Editing a minibinder against 3-hydroxylacyl-ACP dehydratase

The target was 3-hydroxylacyl-ACP dehydratase from Actinomycetes, possibly a single domain of the protein, and the binder had 69 residues. The site comprised exposed strand edges with neighboring helices and loops. Nothing was tested at the bench: all structures and effects on binding were computed.

Target sequence: MSQTVPDPGHLLPYGYPALHVDRVTGYEAGRLTAVKAVSSHELDAMAGGSSRPAHLPASLLIESFLQACGILLKHEAQGDQETLVVFAAAREMTVQDLPCAGELVVHTVECLDRDGDVAEFTGSSATSDGRPLMSVTRVTALQKPAESLGQ

Starting binder: MDPFKTKKIDMDIIYDDENGDIKASVTVNDDEVSVTVKKNGGIYYIFFYDGGEPYWAPVHYFSADDDDD

Computed backbone of the complex, before any changes:
């Protein structure tokens, strides 16, 4: 396929940033569980000029998982203003399946380490009835001043 | 329906603060893939295509005090 990838606005029918975590359902130090319901409405919204997706795309599943990691980090950072969380690496991120409309995605994320600006996470996502969707051995995130990324 | 083909994804994203540039490398099932990096609305996105499906891997931004994503 020789076509270049279109601008994000053409590939992202719903605009960013958008929240893709509905609710935190569990928290303890270094661990968080969160959920995302996959609705027919959001899949319909993705059907701009084309057929409605049968599943939540892998990119949104991954984004939802990463938002859960960011929520854990943001919650534990407490009072640290004017920083952003950006993702710098993923290792052994495996996408096994995608969720359909009507399913509830459960993310389980754990912060393995924090050292200065750097945080590392592991975790997985499954449907509420236990069907595996994705997992990752390690995600690396960085904390950056908001001004350094706003330009 | 045919089973979903599992994909293993590894990513490295390097932020060059001096120039405001982002470089990314991605492998899917141990094969390097072409990556495009674009900025839209103050957010950087990496995009890659594994020969079968397009993937988008947004670079997330969270403020320590900001809940308004």
């Amino acid at each position: 396929m020789s076509q270049t990838v279109p601008d994000p606005g053409h590939l992202l029918p719903y605009g960013y940033p958008a929240l893709h975590v509905d609710r935190v359902t569990g928290y303890e130090a270094g661990r968080l569980t969160a959920v995302k319901a996959v609705s027919s409405h959001e899949l319909d919204a993705m059907a701009g000029g084309s057929s409605r997706p049968a599943h939540l795309p892998a990119s949104l599943l991954i984004e939802s998982f990463l938002q859960a990691c960011g929520i854990l980090l943001k919650h534990e950072a407490q009072g640290d203003q004017e920083t952003l969380v950006v993702f710098a690496a993923a290792r052994e991120m495996t996408v096994q399946d995608l969720p359909c409309a009507g399913e509830l995605v459960v993310h389980t994320v754990e912060c393995l380490d924090r050292d200065g600006d750097v945080a590392e996470f592991t975790g997985s996502s499954a449907t509420s009835d236990g069907r595996p969707l994705m997992s990752v051995t390690r995600v690396t995130a960085l904390q950056k001043p908001a001004e350094s990324l706003g330009q | 329906m045919d089973p979903f083909k599992t994909k293993k994804i590894d990513m490295d994203i390097i932020y060059d603060d001096e120039n405001g540039d982002i470089k990314a490398s991605v492998t899917v099932n141990d094969d390097e893939v072409s990556v495009t990096v674009k900025k839209n609305g103050g957010i950087y996105y990496i995009f890659f295509y594994d020969g079968g499906e397009p993937y988008w891997a947004p670079v997330h931004y969270f403020s320590a005090d900001d809940d308004d994503d």

At the outset, the binder's first strand paired with the target backbone between A88 and V95. Its fifth strand ran past the target's A58 to E63 helix toward L84 and V86. Each round edited the best design so far, called the current lead, and was compared with it.

Round 1. A to L at position 57, in the fifth strand, ranked better and became the current lead. Alanine had made no lasting contact, whereas leucine packed against target S59 and I62, although binder W56 stopped packing on S59. The longer nonpolar side chain probably filled empty space beside the helix.

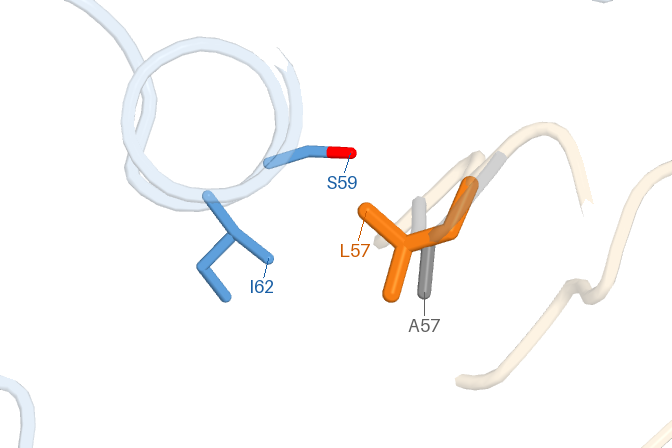
A to L at position 57 near target S59 and I62, with the old side chain gray, the new one orange and target residues blue. The close-ups each come from a single predicted structure, whose polar contacts are dashed; a bond that most other predictions lack is treated as absent in the text.

Round 2. H to A at position 60, also in the fifth strand, was predicted to be beneficial and was carried forward. In the current lead, histidine had touched target V86 and L149; alanine kept only V86. A small methyl group may have suited this nonpolar spot better than a bulky, polar ring.

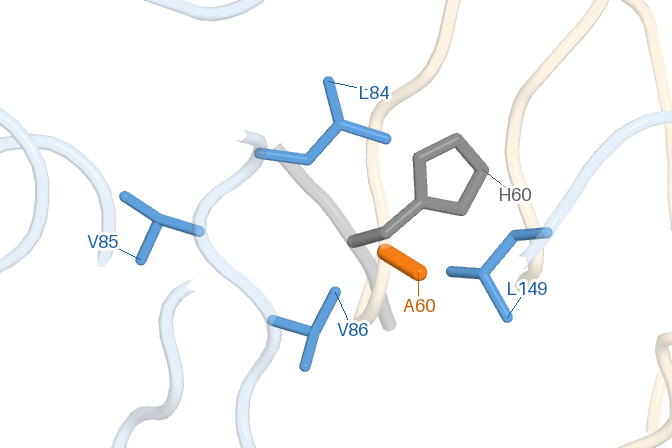
H to A at position 60, with target L84, V85, V86 and L149.

Round 3. Y to E at position 61, in the fifth strand, was predicted to be neutral and was not kept. Both side chains rested against target P13, suggesting that this contact did not need an aromatic ring.

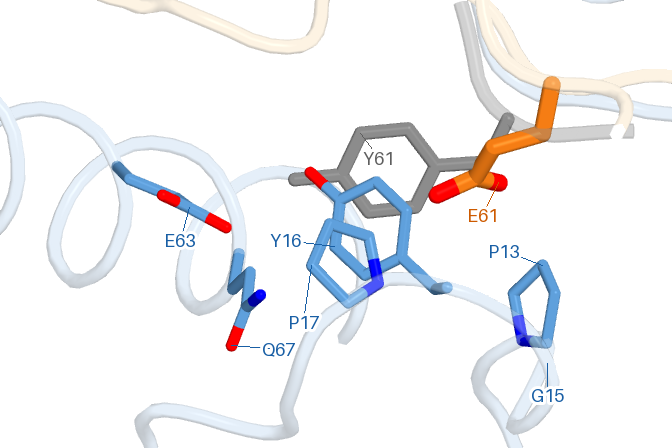
Y to E at position 61, near target P13, Y16, E63 and Q67.

Round 4. I to V at position 13, I to F at position 43 and Y to F at position 55 together ranked worse and were dropped. In the first strand, V13 kept the packing and backbone hydrogen bond with target A88. Position 43, in the fourth strand, had no steady contact either way. In the fifth, F55 retained target A58 but lost S59 and I62, and binder L57 lost S59. Looser helix packing may have outweighed new first-strand contacts with target A88, A89 and M93, but no single edit could be blamed.

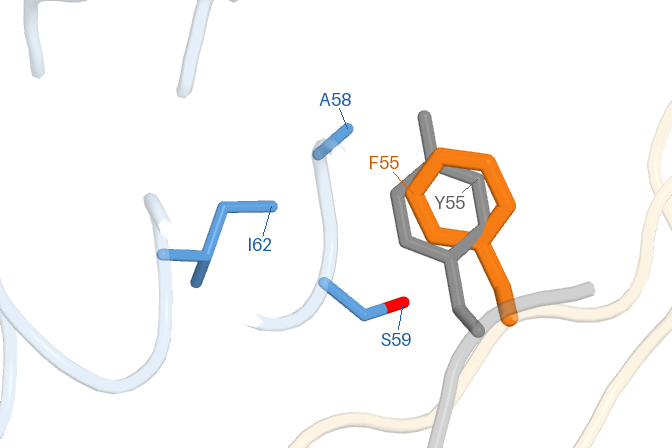
Y to F at position 55, with target A58, S59 and I62.

Round 5. S to K at position 63 left the ranking about the same, so the current lead stood. Neither residue at this loop position engaged the target consistently, and the added charge apparently found no partner.

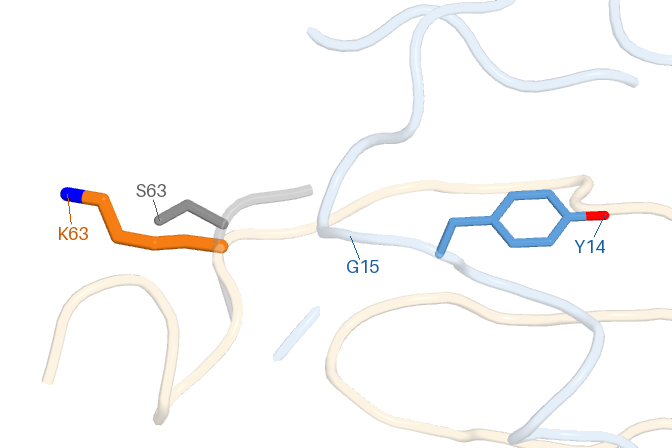
S to K at position 63, with target Y14 and G15.

Round 6. With I to Q at position 9, predicted affinity was far lower, and the edit was discarded. Isoleucine, in the first strand, had formed a backbone hydrogen bond with target M93; the variant could not be placed reliably on the target. Glutamine has the same backbone groups, so the likely cost was losing a branched, nonpolar side chain that supported the strand.

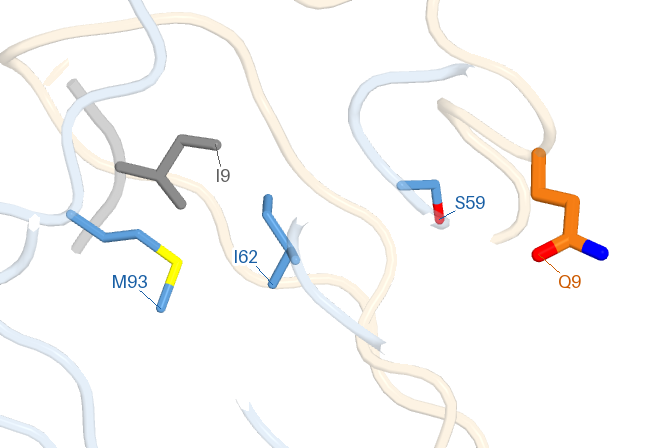
I to Q at position 9, laid onto the earlier design's pose, with target S59, I62 and M93.

Round 7. K to D at position 39, in the third strand, was computed to be strongly unfavorable and was dropped. Neither residue held a target contact, yet the binder shifted, with its Y15 no longer packing on target F87, nor its A60 on V86. The effect seemed indirect, perhaps arising from the negative charge or from aspartate's poor fit in strands.

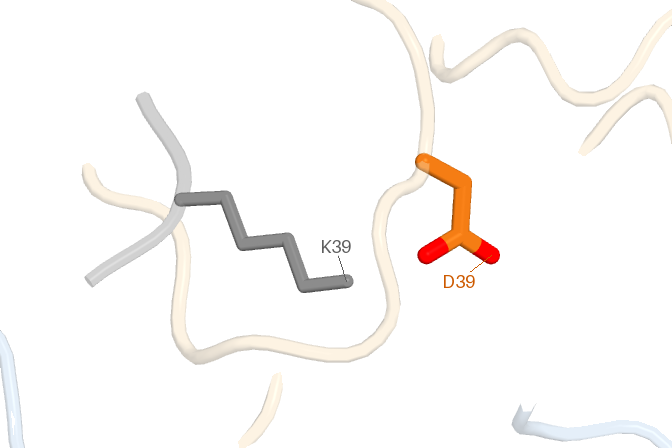
K to D at position 39, with the old binder laid onto the new pose and no target residue close enough to draw.

Round 8. The modelled interface deteriorated with L to Y at position 57, so leucine stayed. Tyrosine still reached target S59 and I62, but binder W56 lost its backbone hydrogen bond to S59, V59 its backbone pairing with target F87, and A60 its packing on target V86. The ring was probably too large, displacing the fifth strand.

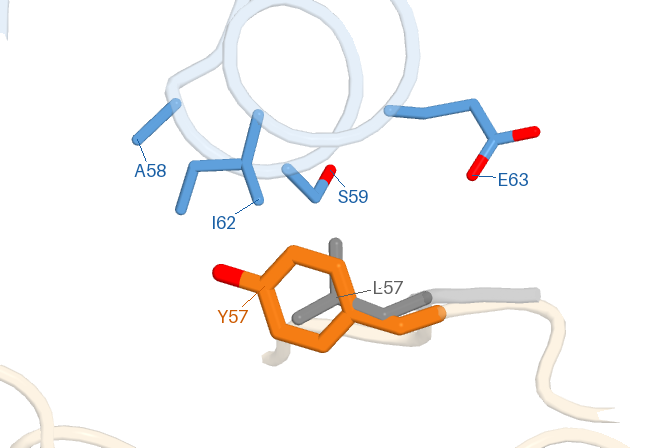
L to Y at position 57, with target A58, S59, I62 and E63.

Round 9. D to E at position 12, I to A at position 13 and Y to F at position 15, all in the first strand, ranked worse and were not kept. E12 traded the salt bridge with target R91 for contact with A89, and A13 retained only the backbone bond to target A88. Y15 had packed on target V86, F87, K144 and L149 and hydrogen-bonded to the F87 backbone; F15, lacking the hydroxyl, held none of these. The binder moved, gaining some contacts while its fifth strand lost others. Any of the edits could have contributed.

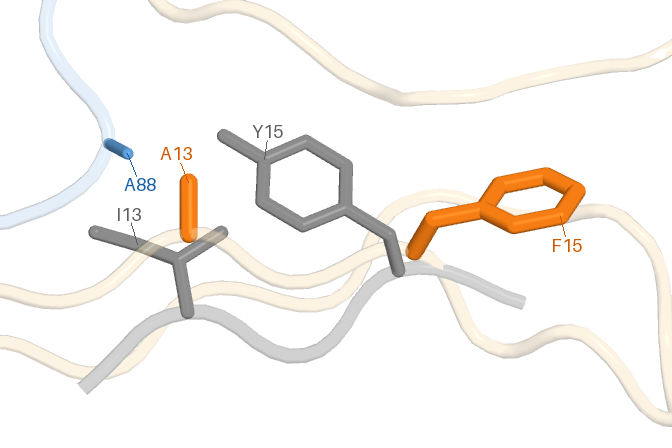
Y to F at position 15 and I to A at position 13 near target A88, with the old binder laid onto the new pose.

Round 10. M to N at position 11, D to S at position 17 and F to Y at position 62 gave much lower predicted affinity and were discarded. No dependable binding arrangement emerged. Previously, first-strand M11 had packed on target A90 and made backbone bonds with A90 and R91. In the loops, D17 had formed a salt bridge with target K144, and F62 had touched target L149. Losing nonpolar packing or the charge pair could have mattered, but the edits were not separated.

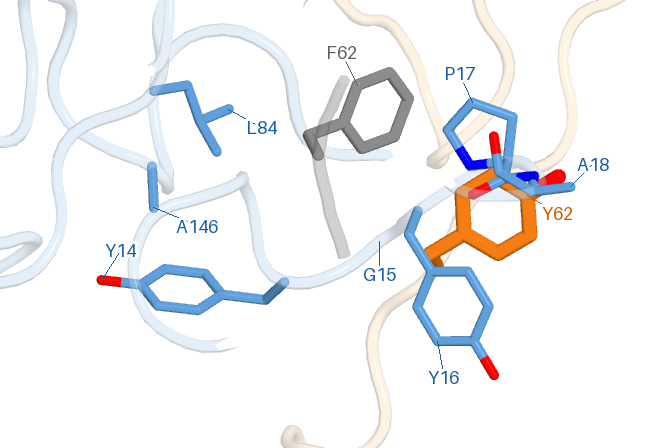
F to Y at position 62, laid onto the earlier design's pose, near target Y14, Y16, P17, L84 and A146.

Round 11. K to Q at position 39 was predicted to be neutral, and lysine was retained. Glutamine likewise stayed clear of steady target contact. Round 7 therefore seemed to reflect a problem with aspartate more than a need for positive charge.

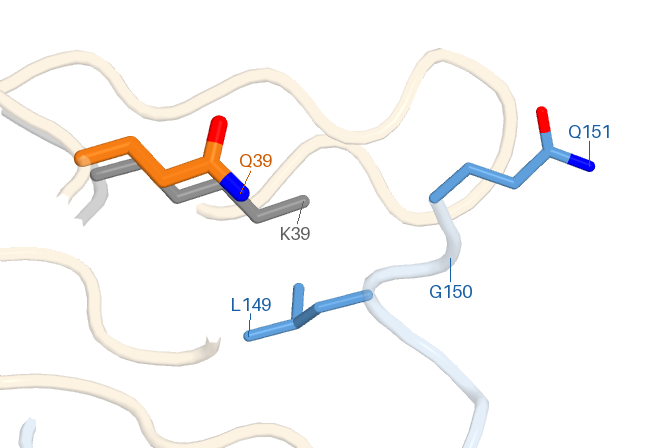
K to Q at position 39, with target L149, G150 and Q151.

Round 12. I to R at position 9 ranked far worse and was dropped. As with glutamine, the backbone pairing with target M93 gave way to an uncertain placement of the whole binder. This supported the inference that long polar side chains were unsuitable here.

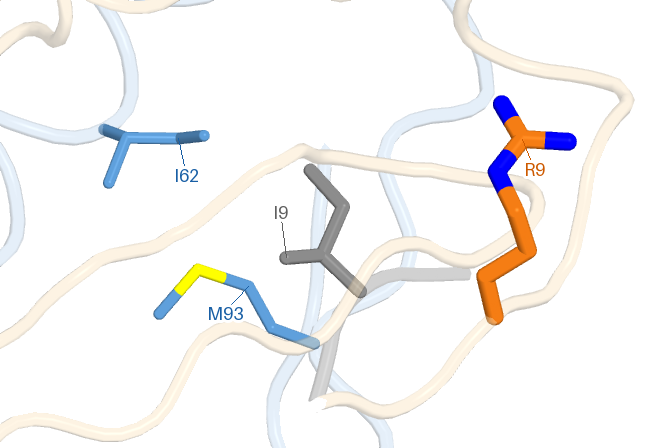
I to R at position 9, laid onto the earlier design's pose, with target I62 and M93.

Round 13. Predicted affinity was essentially unchanged by I to L at position 13, which was not adopted. Leucine preserved the packing and backbone bond with target A88, and binder I9 gained packing on target M93. An aliphatic side chain of the same size appeared to serve equally well.

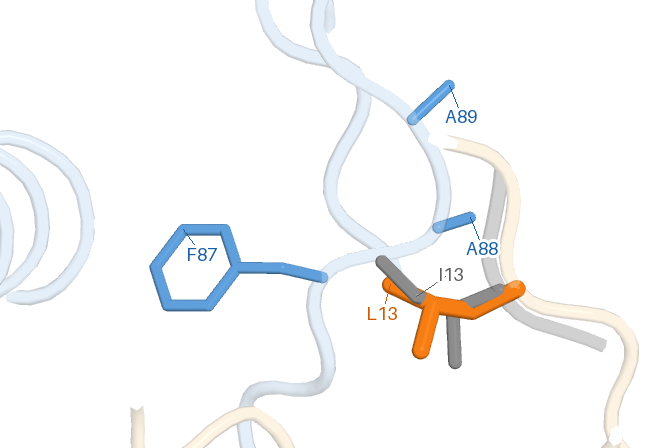
I to L at position 13, with target F87, A88 and A89.

Round 14. Y to L at position 44, in the fourth strand, ranked about the same, leaving the current lead in place. Tyrosine's contact with target L149 disappeared, while binder I9 and Y15 picked up target M93 and A88, respectively. The lost contact was either minor or offset by these gains.

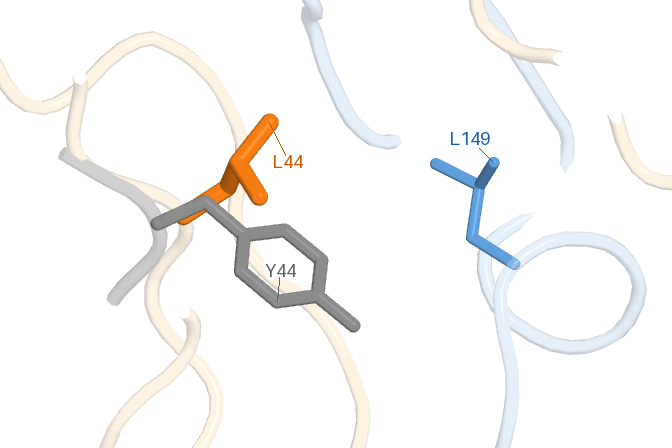
Y to L at position 44, with target L149.

Round 15. I to Y at position 13 was predicted to be deleterious and was not kept. Tyrosine preserved the interactions with target A88 and also reached F87. However, binder Y15 lost its packing on target V86 and F87 and its hydrogen bond to the F87 backbone. The new ring probably crowded its neighbor on the same face of the strand.

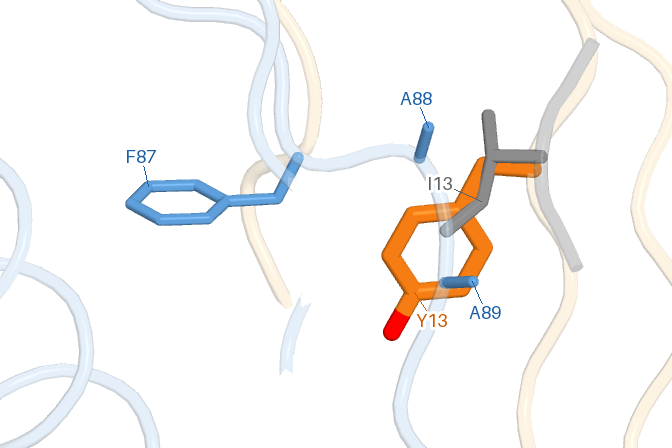
I to Y at position 13, with target F87, A88 and A89.

Round 16. With F to Y at position 4, W to H at position 56 and Y to E at position 61, the modelled interface improved, and this variant became the current lead. Y4, in a loop, packed on target V95, Q96, D97 and L98 as phenylalanine had. H56, in the fifth strand, kept the backbone bond to target S59. Position 61 moved from target P13 to L84, and binder E53 gained a hydrogen bond to the backbone of target A58. The glutamate edit alone had been neutral in round 3, but the source of the gain remained unresolved.

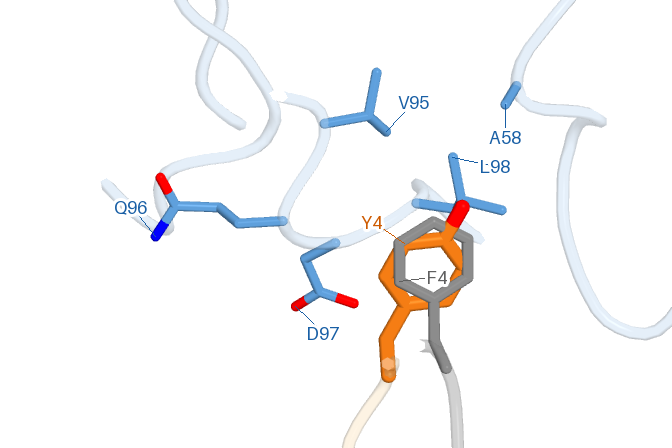
F to Y at position 4, with target A58, V95, Q96, D97 and L98.

Round 17. I to L at position 9, Y to W at position 15 and E to R at position 53 were computed to be strongly unfavorable together and were discarded. L9 still paired with target M93. W15 touched target V86 but, without the hydroxyl, lost the bond to the F87 backbone. R53, in a loop, lost the bond to target A58. Binder Y4, T6 and Y55 also shed packing contacts, despite new contacts with target V95 and R91. The missing hydrogen bonds were plausible causes, though no edit was isolated.

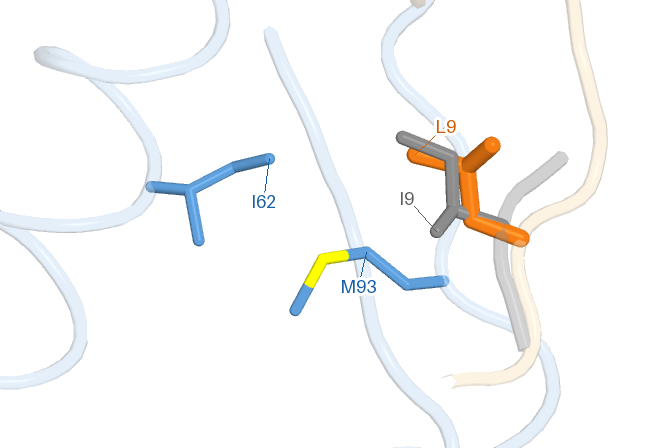
I to L at position 9, with target I62 and M93.

Round 18. P to A at position 58, in the fifth strand, was predicted to be neutral and was not carried forward. Proline had packed on target E63; alanine touched target Y14 and, with its backbone NH available, hydrogen-bonded to E63. Binder E61 gained a salt bridge with target K74 and hydrogen bonds to V85. The contacts did not explain why the ranking stayed level.

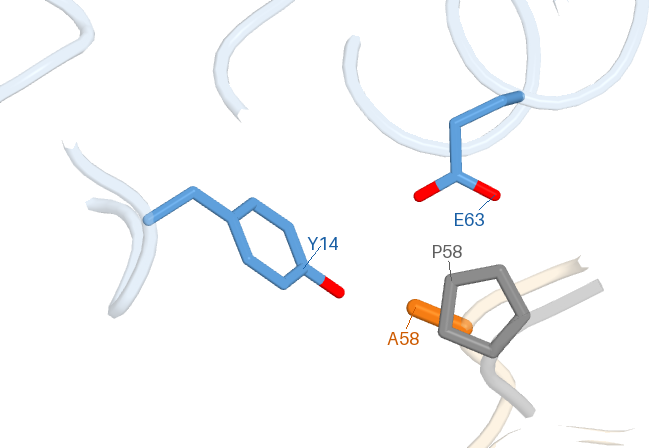
P to A at position 58, with target Y14 and E63.

Round 19. I to F at position 43 ranked about the same, so isoleucine stayed. In the current lead it touched target P17; phenylalanine added Y16, and binder E61 gained hydrogen bonds to target V85. The ring was tolerated without apparent benefit, hinting that the loss in round 4 came from the other edits, although the current lead had since changed.

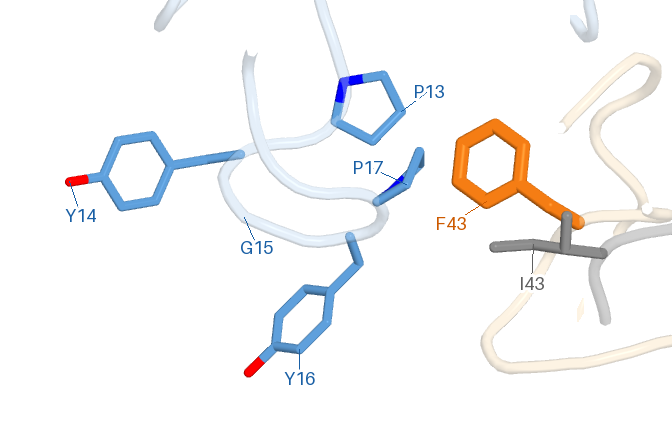
I to F at position 43, near target Y16 and P17.

The best design was that of round 16, carrying Y4, H56, L57, A60 and E61. It ranked far better than the start, with a confidently modelled interface.

Final binder: MDPYKTKKIDMDIIYDDENGDIKASVTVNDDEVSVTVKKNGGIYYIFFYDGGEPYHLPVAEFSADDDDD

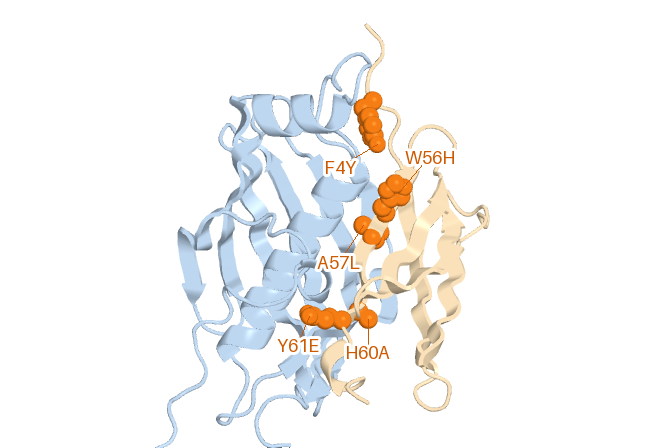
The final complex, with the target pale blue, the binder pale orange and side chains that differ from the start as orange spheres.

For this target, the predictions favored backbone pairing on both sides of the site: binder K7, I9, M11 and I13 along target V95 to A88, and binder V59 with target F87. Binder position 9 did best with isoleucine, and position 13 with isoleucine or leucine. Position 57 favored a medium aliphatic side chain against target S59 and I62, and position 60 a small one against target V86.

The best design also kept an aromatic ring at position 4 over target V95 to L98, M11 on target A90, D12 paired with target R91, Y15 bonded to the target F87 backbone, and E53 and Y55 against the target helix. These positions were edited only in combinations, so their individual needs were less certain.

The predictions argued against long polar residues at binder position 9, aspartate at 39, and tyrosine at 13 or 57, where extra bulk appeared to disturb neighbors. Added contacts alone did not ensure higher predicted affinity; side chains that fitted while preserving the strand pairing were favored.